Biochemist: The target is glutathione peroxidase from Alphaproteobacteria: MTRKNFRYGAVMAAMGMAGLTMAGTAAMAEPAKTAEATEMVDTAATRFVSIDGEPMSLDAYAGNVVLVVNTASKCGFTPQYEGLQALWSEYQDQGLVVVGVPSGDFADQEFDDNAEVKNFCKLNYGVNFPLTEKTHVVGTEAHPFYDYAQKHLGEDAVPKWNFHKILLNREGVPVKAFNSRVEPQSDELVAAVKAELG

The starting binder is a nanobody, with both chains numbered sequentially: QVQLQESGGGLVQAGGSLRLSCVASGRISDDDVMVWFRQAPGKERKFVAAIVRTTLYYAESVKGRFTISRDNAKNTVHLQMNSLKPEDTAVYYCHSENPDEGVPYWGKGTQVTVSS

Computed backbone of the complex, before any changes:
Amino acid sequence: MTRKNFRYGAVMAAMGMAGLTMAGTAAMAEPAKTAEATEMVDTAATRFVSIDGEPMSLDAYAGNVVLVVNTASKCGFTPQYEGLQALWSEYQDQGLVVVGVPSGDFADQEFDDNAEVKNFCKLNYGVNFPLTEKTHVVGTEAHPFYDYAQKHLGEDAVPKWNFHKILLNREGVPVKAFNSRVEPQSDELVAAVKAELG
Amino acid sequence: QVQLQESGGGLVQAGGSLRLSCVASGRISDDDVMVWFRQAPGKERKFVAAIVRTTLYYAESVKGRFTISRDNAKNTVHLQMNSLKPEDTAVYYCHSENPDEGVPYWGKGTQVTVSS
Repeated sequence: MTRKNFRYGAVMAAMGMAGLTMAGTAAMAEPAKTAEATEMVDTAATRFVSIDGEPMSLDAYAGNVVLVVNTASKCGFTPQYEGLQALWSEYQDQGLVVVGVPSGDFADQEFDDNAEVKNFCKLNYGVNFPLTEKTHVVGTEAHPFYDYAQKHLGEDAVPKWNFHKILLNREGVPVKAFNSRVEPQSDELVAAVKAELG
Repeated sequence: QVQLQESGGGLVQAGGSLRLSCVASGRISDDDVMVWFRQAPGKERKFVAAIVRTTLYYAESVKGRFTISRDNAKNTVHLQMNSLKPEDTAVYYCHSENPDEGVPYWGKGTQVTVSS
């Protein structure tokens, strides 16, 4: 039931019950496909590879609020990993997912070896939220997710440094971006997460 | 365009203290991230402490013993290191990041040696 209310890559409207009762059932649901709302679907913008080398698609998180953060292990903001883990631990039962995207695009501050990145994050900061493989986040080689985010948020979505944050609503639509200085547990970021959680 | 110069390193016995300074040749402000890293022989460079505006960060291994501070009027960042242990032996690097400009700066490092 609740999973049906989370967005999916297909369209569904809600019709056809004789609604009898009513429904207008239509209520509702429907899926949003007939509306202008964007549903997160399995596209190039959602297809990542996990840090373990497995397929990892953001469309598997449909119905969740997703915070996507480009990360680096050798950056001055690296302590934010602890705050990101804490944020996820507090709100995961309400539908938050945090996704880390390791990248060397800013001053080559990330290890080349994905296993080393994973071990570093886990051992030093207790990170248990999903990580992608090392990925480009700016420039002509940027992962298509970043083009998608930029189409929705403009230049605010373009990472300018490590630990830039992009918040997706439950339909997978980018709704806000946060500069690297914005702490994961700051009032600003927490309020935005809670607003999307509903 | 920013050059960073560390000083204050040296040889000290375990339990002792040192105060490192990092002087910047260009302007630094509260919006700049100032960081100390250290690198022990044969090891990777590791985070020690950072100051971001008014927020202070410390590696777990140094919490309670080290204090980072910033004097923007003098373009200087300090690392007060107390209760030093042989494990603190390393070259200490001052590091500056400005997330709006995307260009990091590194000092040349200062050696800290803690003898048992």

Structural biologist: The structures and the effect of every replacement are computed predictions, not measurements.

Biochemist: What happens with threonine in place of Asp31, in the binder's CDR1?

Structural biologist: Predicted binding is weaker. Neither sequence docks reliably, so no contact explains the difference, and the starting design remains the parent.

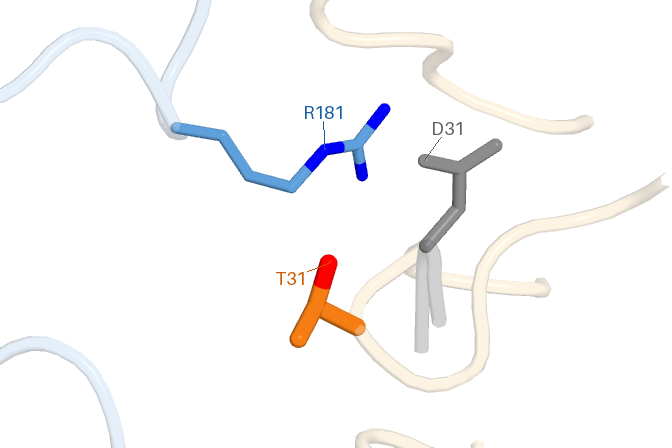
Threonine in place of Asp31 near target Arg181, with the old side chain gray, the new one orange and target residues blue. Each close-up shows one of several predicted models, with close polar atoms joined by dashes; only those that persist from model to model count as bonds in the text.

Biochemist: And arginine in place of Glu97, in CDR3?

Structural biologist: The predicted effect is negative. The charge reverses, but with both poses uncertain I cannot say whether that is the cause.

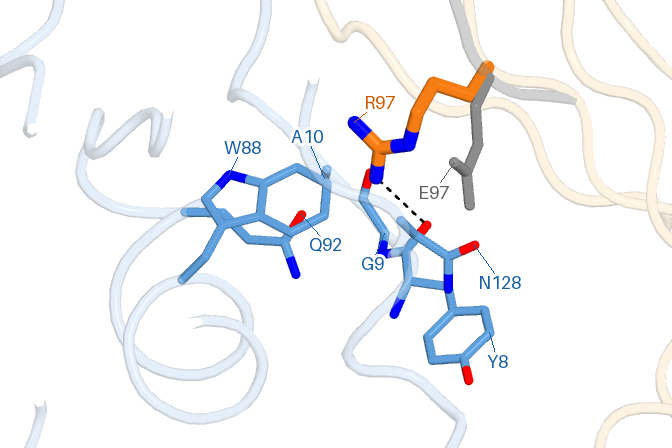
Arginine in place of Glu97, with target Tyr8, Trp88 and Gln92, and the old binder overlaid on the new pose.

Biochemist: What about aspartate in place of Glu97?

Structural biologist: Predicted affinity decreases here too. Aspartate keeps the charge on a shorter side chain, so reach might matter, though there is no dependable pose to check.

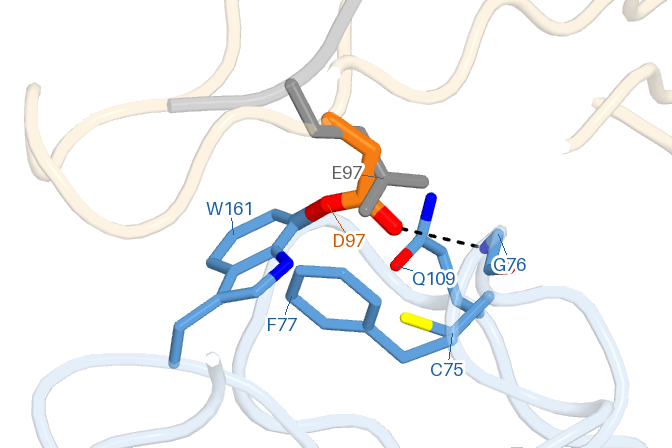
Aspartate in place of Glu97, with target Gly76, Gln109 and Trp161.

Biochemist: Suppose we combine tyrosine in place of Val33 in CDR1, histidine in place of Tyr57 in CDR2, and threonine in place of both Glu97 and Asn98 in CDR3.

Structural biologist: The combination is predicted to be damaging. The docking stays uncertain, and no single replacement can be blamed.

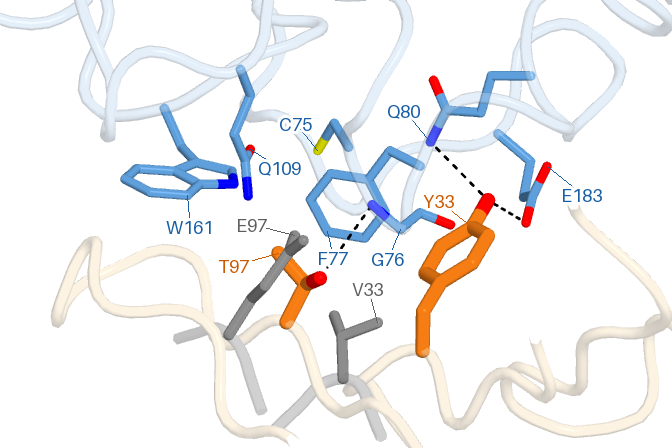
Tyrosine in place of Val33 and threonine in place of Glu97, with target Gly76, Phe77, Gln109 and Trp161.

Biochemist: How does leucine in place of Tyr57 fare alone?

Structural biologist: Predicted binding is reduced. The aromatic ring and hydroxyl go, but without a credible complex I cannot tie either to the result.

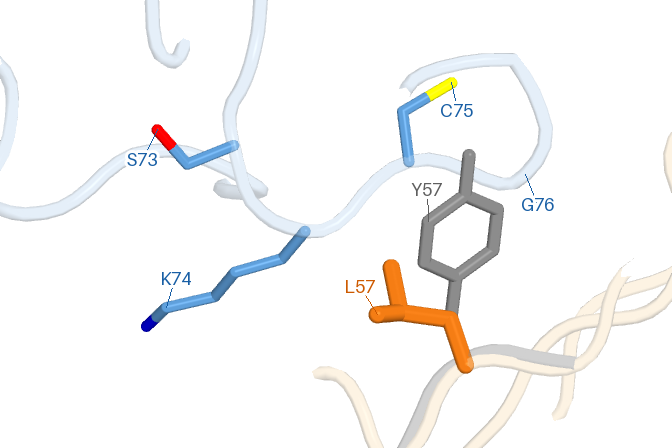
Leucine in place of Tyr57, with target Ser73 through Gly76, and the old binder overlaid on the new pose.

Biochemist: And glutamate in place of Gly102, in CDR3?

Structural biologist: That variant has weaker predicted binding. It adds bulk and charge where the loop has no side chain, though the placement is again too doubtful to interpret.

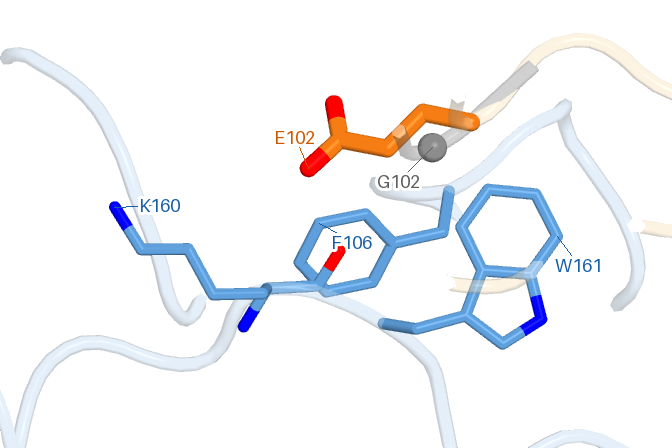
Glutamate in place of Gly102, with target Phe106, Lys160 and Trp161.

Biochemist: What does alanine in place of Val33 do?

Structural biologist: Predicted binding is stronger, and this variant becomes the parent. A well-defined pose emerges, with the binder's Ala33 against target Phe77. I infer that a lone methyl group fits beside that ring where branched valine crowds it.

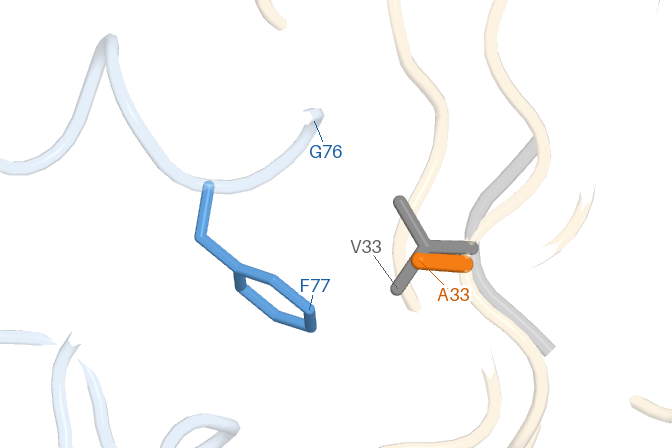
Alanine in place of Val33, with target Gly76 and Phe77.

Biochemist: What about asparagine in place of Pro104, in CDR3?

Structural biologist: Predicted affinity increases greatly, so Asn104 is carried forward. Proline lies against target Ala107 and Trp161, while asparagine keeps only Trp161. The binder's Glu97 also loses a hydrogen bond to target Gln109, and its Pro99 leaves target Arg181. These losses do not explain the gain; perhaps a polar, less constrained residue suits the loop.

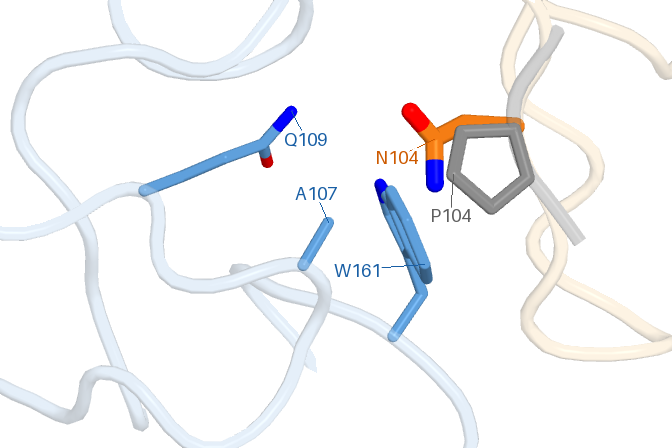
Asparagine in place of Pro104, with target Ala107, Gln109 and Trp161.

Biochemist: And isoleucine in place of Pro99, in the same loop?

Structural biologist: It is predicted to be severely damaging, so proline stays. Isoleucine keeps proline's contacts with target Phe77 and Trp161 and adds Ser180 and Arg181, while the binder's Glu97 comes away from target Cys75. Proline's ring may hold a loop shape that matters more than the extra contact.

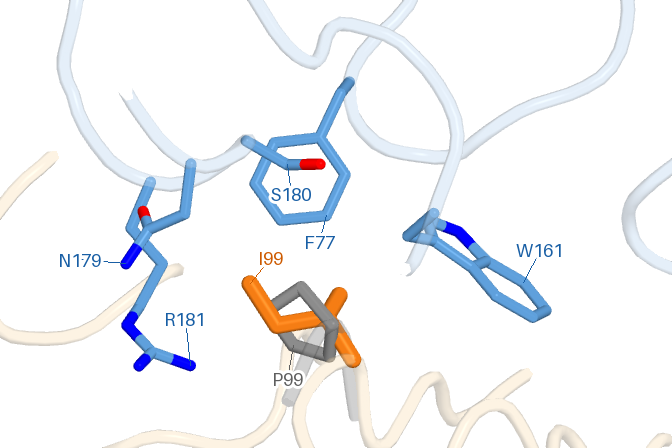
Isoleucine in place of Pro99, with target Phe77, Trp161, Ser180 and Arg181.

Biochemist: How about leucine in place of Gly102?

Structural biologist: Predicted binding is much weaker. The parent's glycine only grazes target Lys160 and Trp161, yet with leucine the complex becomes uncertain. There may be little room here for a large side chain.

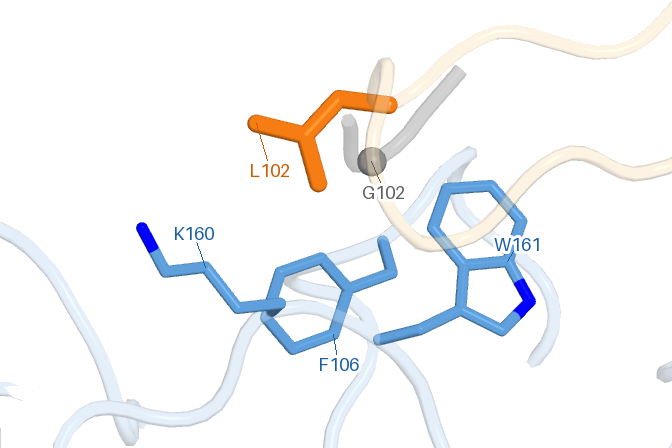
Leucine in place of Gly102, with target Phe106, Lys160 and Trp161.

Biochemist: What happens with serine in place of Asn104?

Structural biologist: It is predicted to be tolerated, with no clear gain, so the parent keeps asparagine. Both rest against target Trp161, suggesting that either small polar side chain can serve.

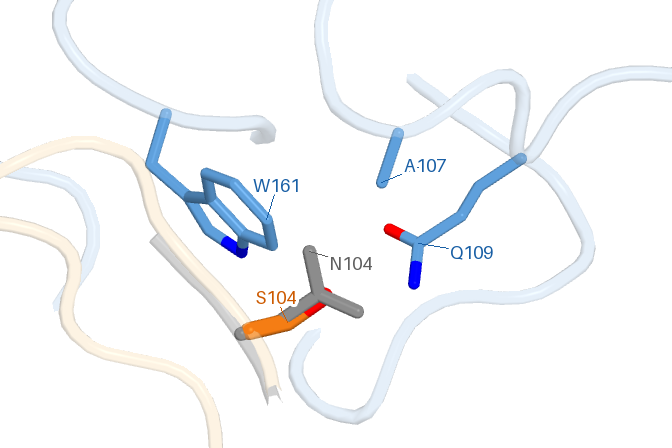
Serine in place of Asn104, with target Ala107, Gln109 and Trp161.

Biochemist: And serine in place of Gly102?

Structural biologist: The predicted effect is positive, making this the new parent. Glycine's light touch gives way to a hydrogen bond with the backbone of target Lys160, and the binder's Val52 and Pro99 gain contact with target Arg181. Serine is presumably small enough to fit while offering a polar group.

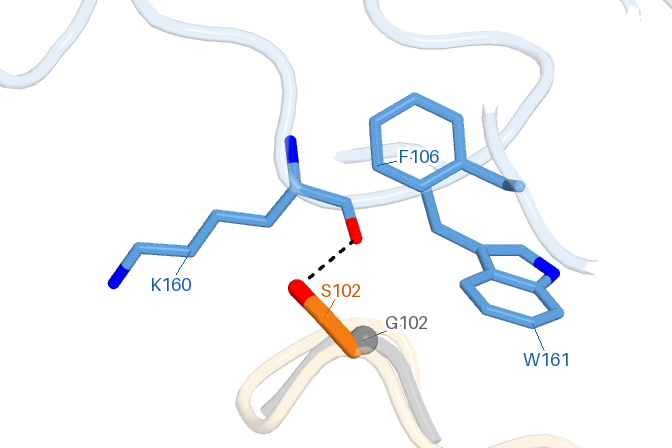
Serine in place of Gly102, with target Phe106, Lys160 and Trp161.

Biochemist: Now take serine in place of Asp31, methionine in place of Tyr57, leucine in place of Asn98 and glycine in place of Ser102, all together.

Structural biologist: Predicted binding is improved, and all four enter the parent. The pose shifts. Ser31 still leans on target Arg181 but lacks the hydrogen bond made by Asp31's backbone. Tyr57 touched target Pro79 and hydrogen-bonded to Glu183; Met57 instead lies across Thr78 and Pro79, a plausible seat for a flexible, nonpolar side chain. Position 98 has no lasting target contact either way, and Gly102 gives up the bond to Lys160.

Elsewhere, the binder's Ala33 gains target Gly76 and its Thr55 gains Pro79, while its Val35, Phe37 and Phe47 leave target Gly76, Lys74 and Pro79, respectively. No one replacement can take the credit.

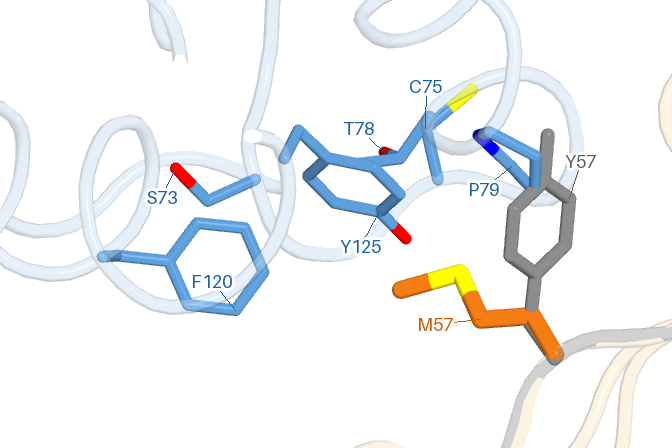
Methionine in place of Tyr57, with target Thr78, Pro79, Phe120 and Tyr125, and the old binder overlaid on the new pose.

Biochemist: What about going back to aspartate in place of Ser31?

Structural biologist: Predicted binding is essentially unchanged, and serine stays. Both side chains sit against target Arg181, with no salt bridge from aspartate. So position 31 probably contributes little to the preceding gain.

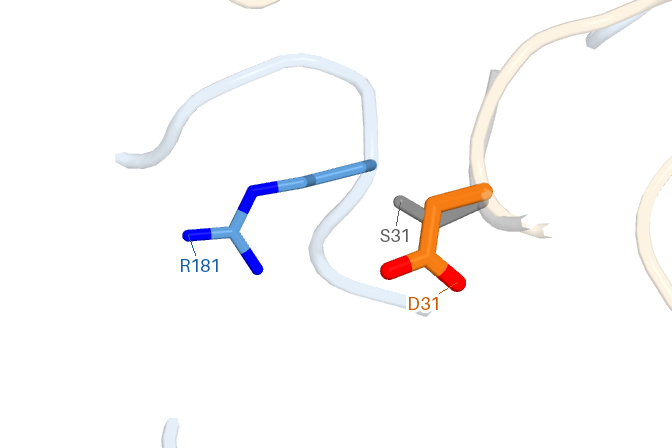
Aspartate in place of Ser31, with target Arg181.

Biochemist: And going back to valine in place of Ala33?

Structural biologist: Predicted affinity decreases sharply. Alanine nestles against target Gly76 and Phe77, whereas valine leaves no trustworthy pose. That supports the idea of a tight space with room for little more than a methyl group.

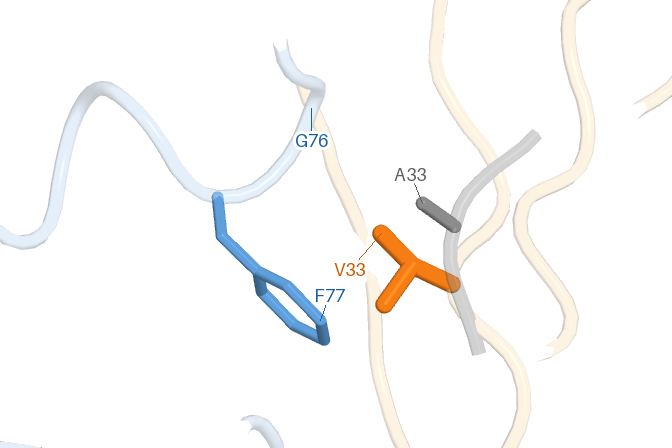
Valine in place of Ala33, with target Gly76 and Phe77.

Biochemist: How does alanine in place of Asn104 fare?

Structural biologist: The predicted effect is strongly negative. Alanine still touches target Trp161, as asparagine does, so the contacts give no explanation. Since serine is tolerated in an earlier parent and proline does poorly, I suspect a polar group matters here.

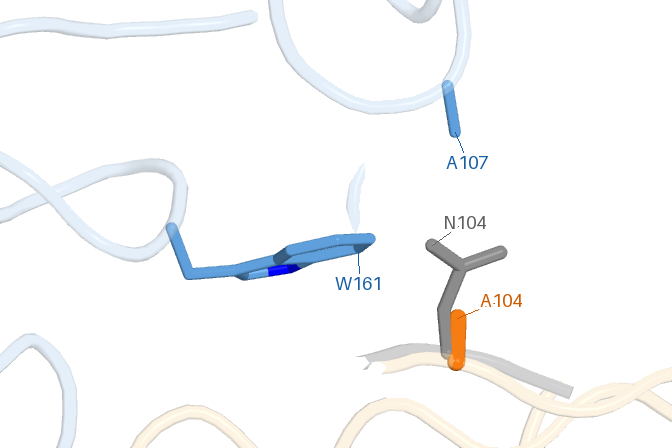
Alanine in place of Asn104, with target Ala107 and Trp161.

Biochemist: What about leucine in place of Ala50, in CDR2?

Structural biologist: Predicted binding is reduced, so alanine stays. It just brushes target Gly76, while leucine presses on Gly76 and Pro79. The binder's Arg53 gains a hydrogen bond to the backbone of target Arg181, and its Met57 trades target Thr78 for Tyr125. The added bulk may nudge CDR2 out of a better fit.

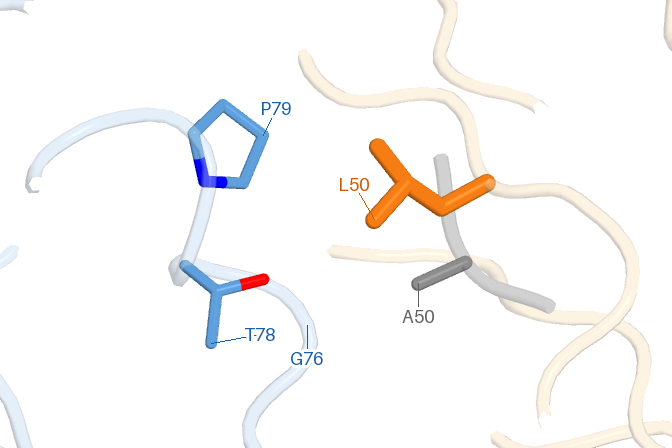
Leucine in place of Ala50, with target Gly76, Thr78 and Pro79.

Biochemist: And arginine in place of Pro99?

Structural biologist: Predicted binding is far weaker. Proline fits against target Phe77, Trp161 and Ser180, and its backbone hydrogen-bonds to Asn179; with arginine, the docking is no longer reliable. As with isoleucine, losing the ring may unsettle the loop, and a long, charged side chain seems ill suited to this aromatic patch.

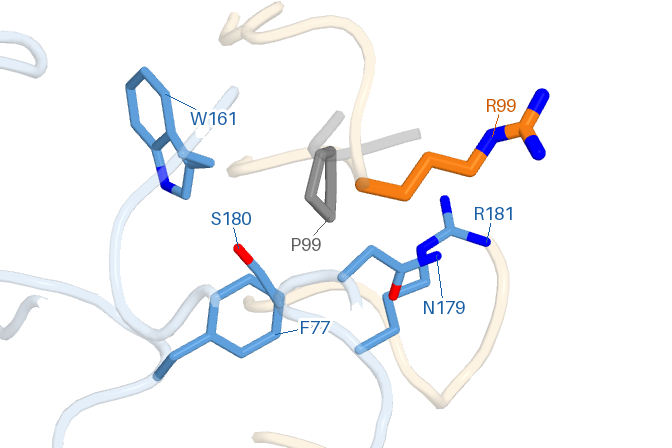
Arginine in place of Pro99, with target Phe77, Trp161, Asn179, Ser180 and Arg181.

Biochemist: Which design comes out best overall?

Structural biologist: The one that carries Ser31, Ala33, Met57, Leu98 and Asn104, with glycine restored at 102. Its modelled interface is confident, and its predicted binding is far stronger than the starting design's.

Its sequence is: QVQLQESGGGLVQAGGSLRLSCVASGRISDSDAMVWFRQAPGKERKFVAAIVRTTLMYAESVKGRFTISRDNAKNTVHLQMNSLKPEDTAVYYCHSELPDEGVNYWGKGTQVTVSS

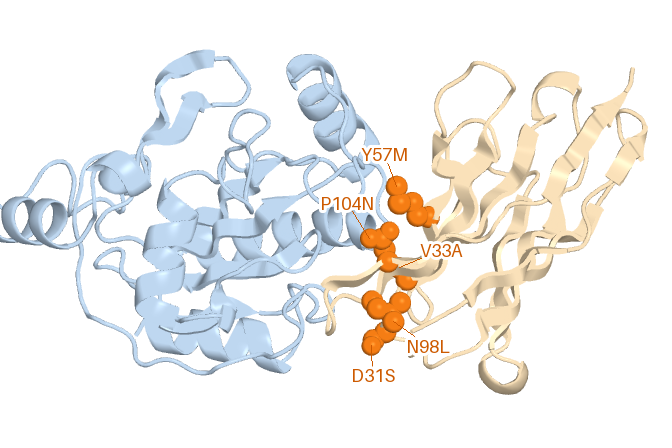
The whole final complex, with the target pale blue, the binder pale orange and side chains that differ from the start as orange spheres.

Biochemist: So what does this target want from a binder?

Structural biologist: The predictions favor a close fit around target Gly76, Phe77 and Trp161. On the binder, that means tiny alanine at 33, rigid proline at 99, and a small polar residue, asparagine or serine, at 104.

Polar contacts surround that core. The binder's Glu97 hydrogen-bonds to target Gln109, Trp161 and the Gly76 backbone. Its Asp100 forms a salt bridge with target Arg181 and hydrogen bonds with Asn179 and Lys160, and its Arg53 pairs with target Glu183. The binder's Phe47 rests on target Lys74, its Val52 on Phe77, and its Thr55 and Met57 on Pro79. These come from the modelled structure, and most are not tested individually.

Binder position 31 accepts serine or aspartate, and 102 suits glycine or serine. The predictions argue against added bulk at 33 and 50, large side chains at 102, proline or alanine at 104, and replacing Pro99. With less certainty, they also favor keeping Glu97. Touching more of the target does not by itself improve predicted binding.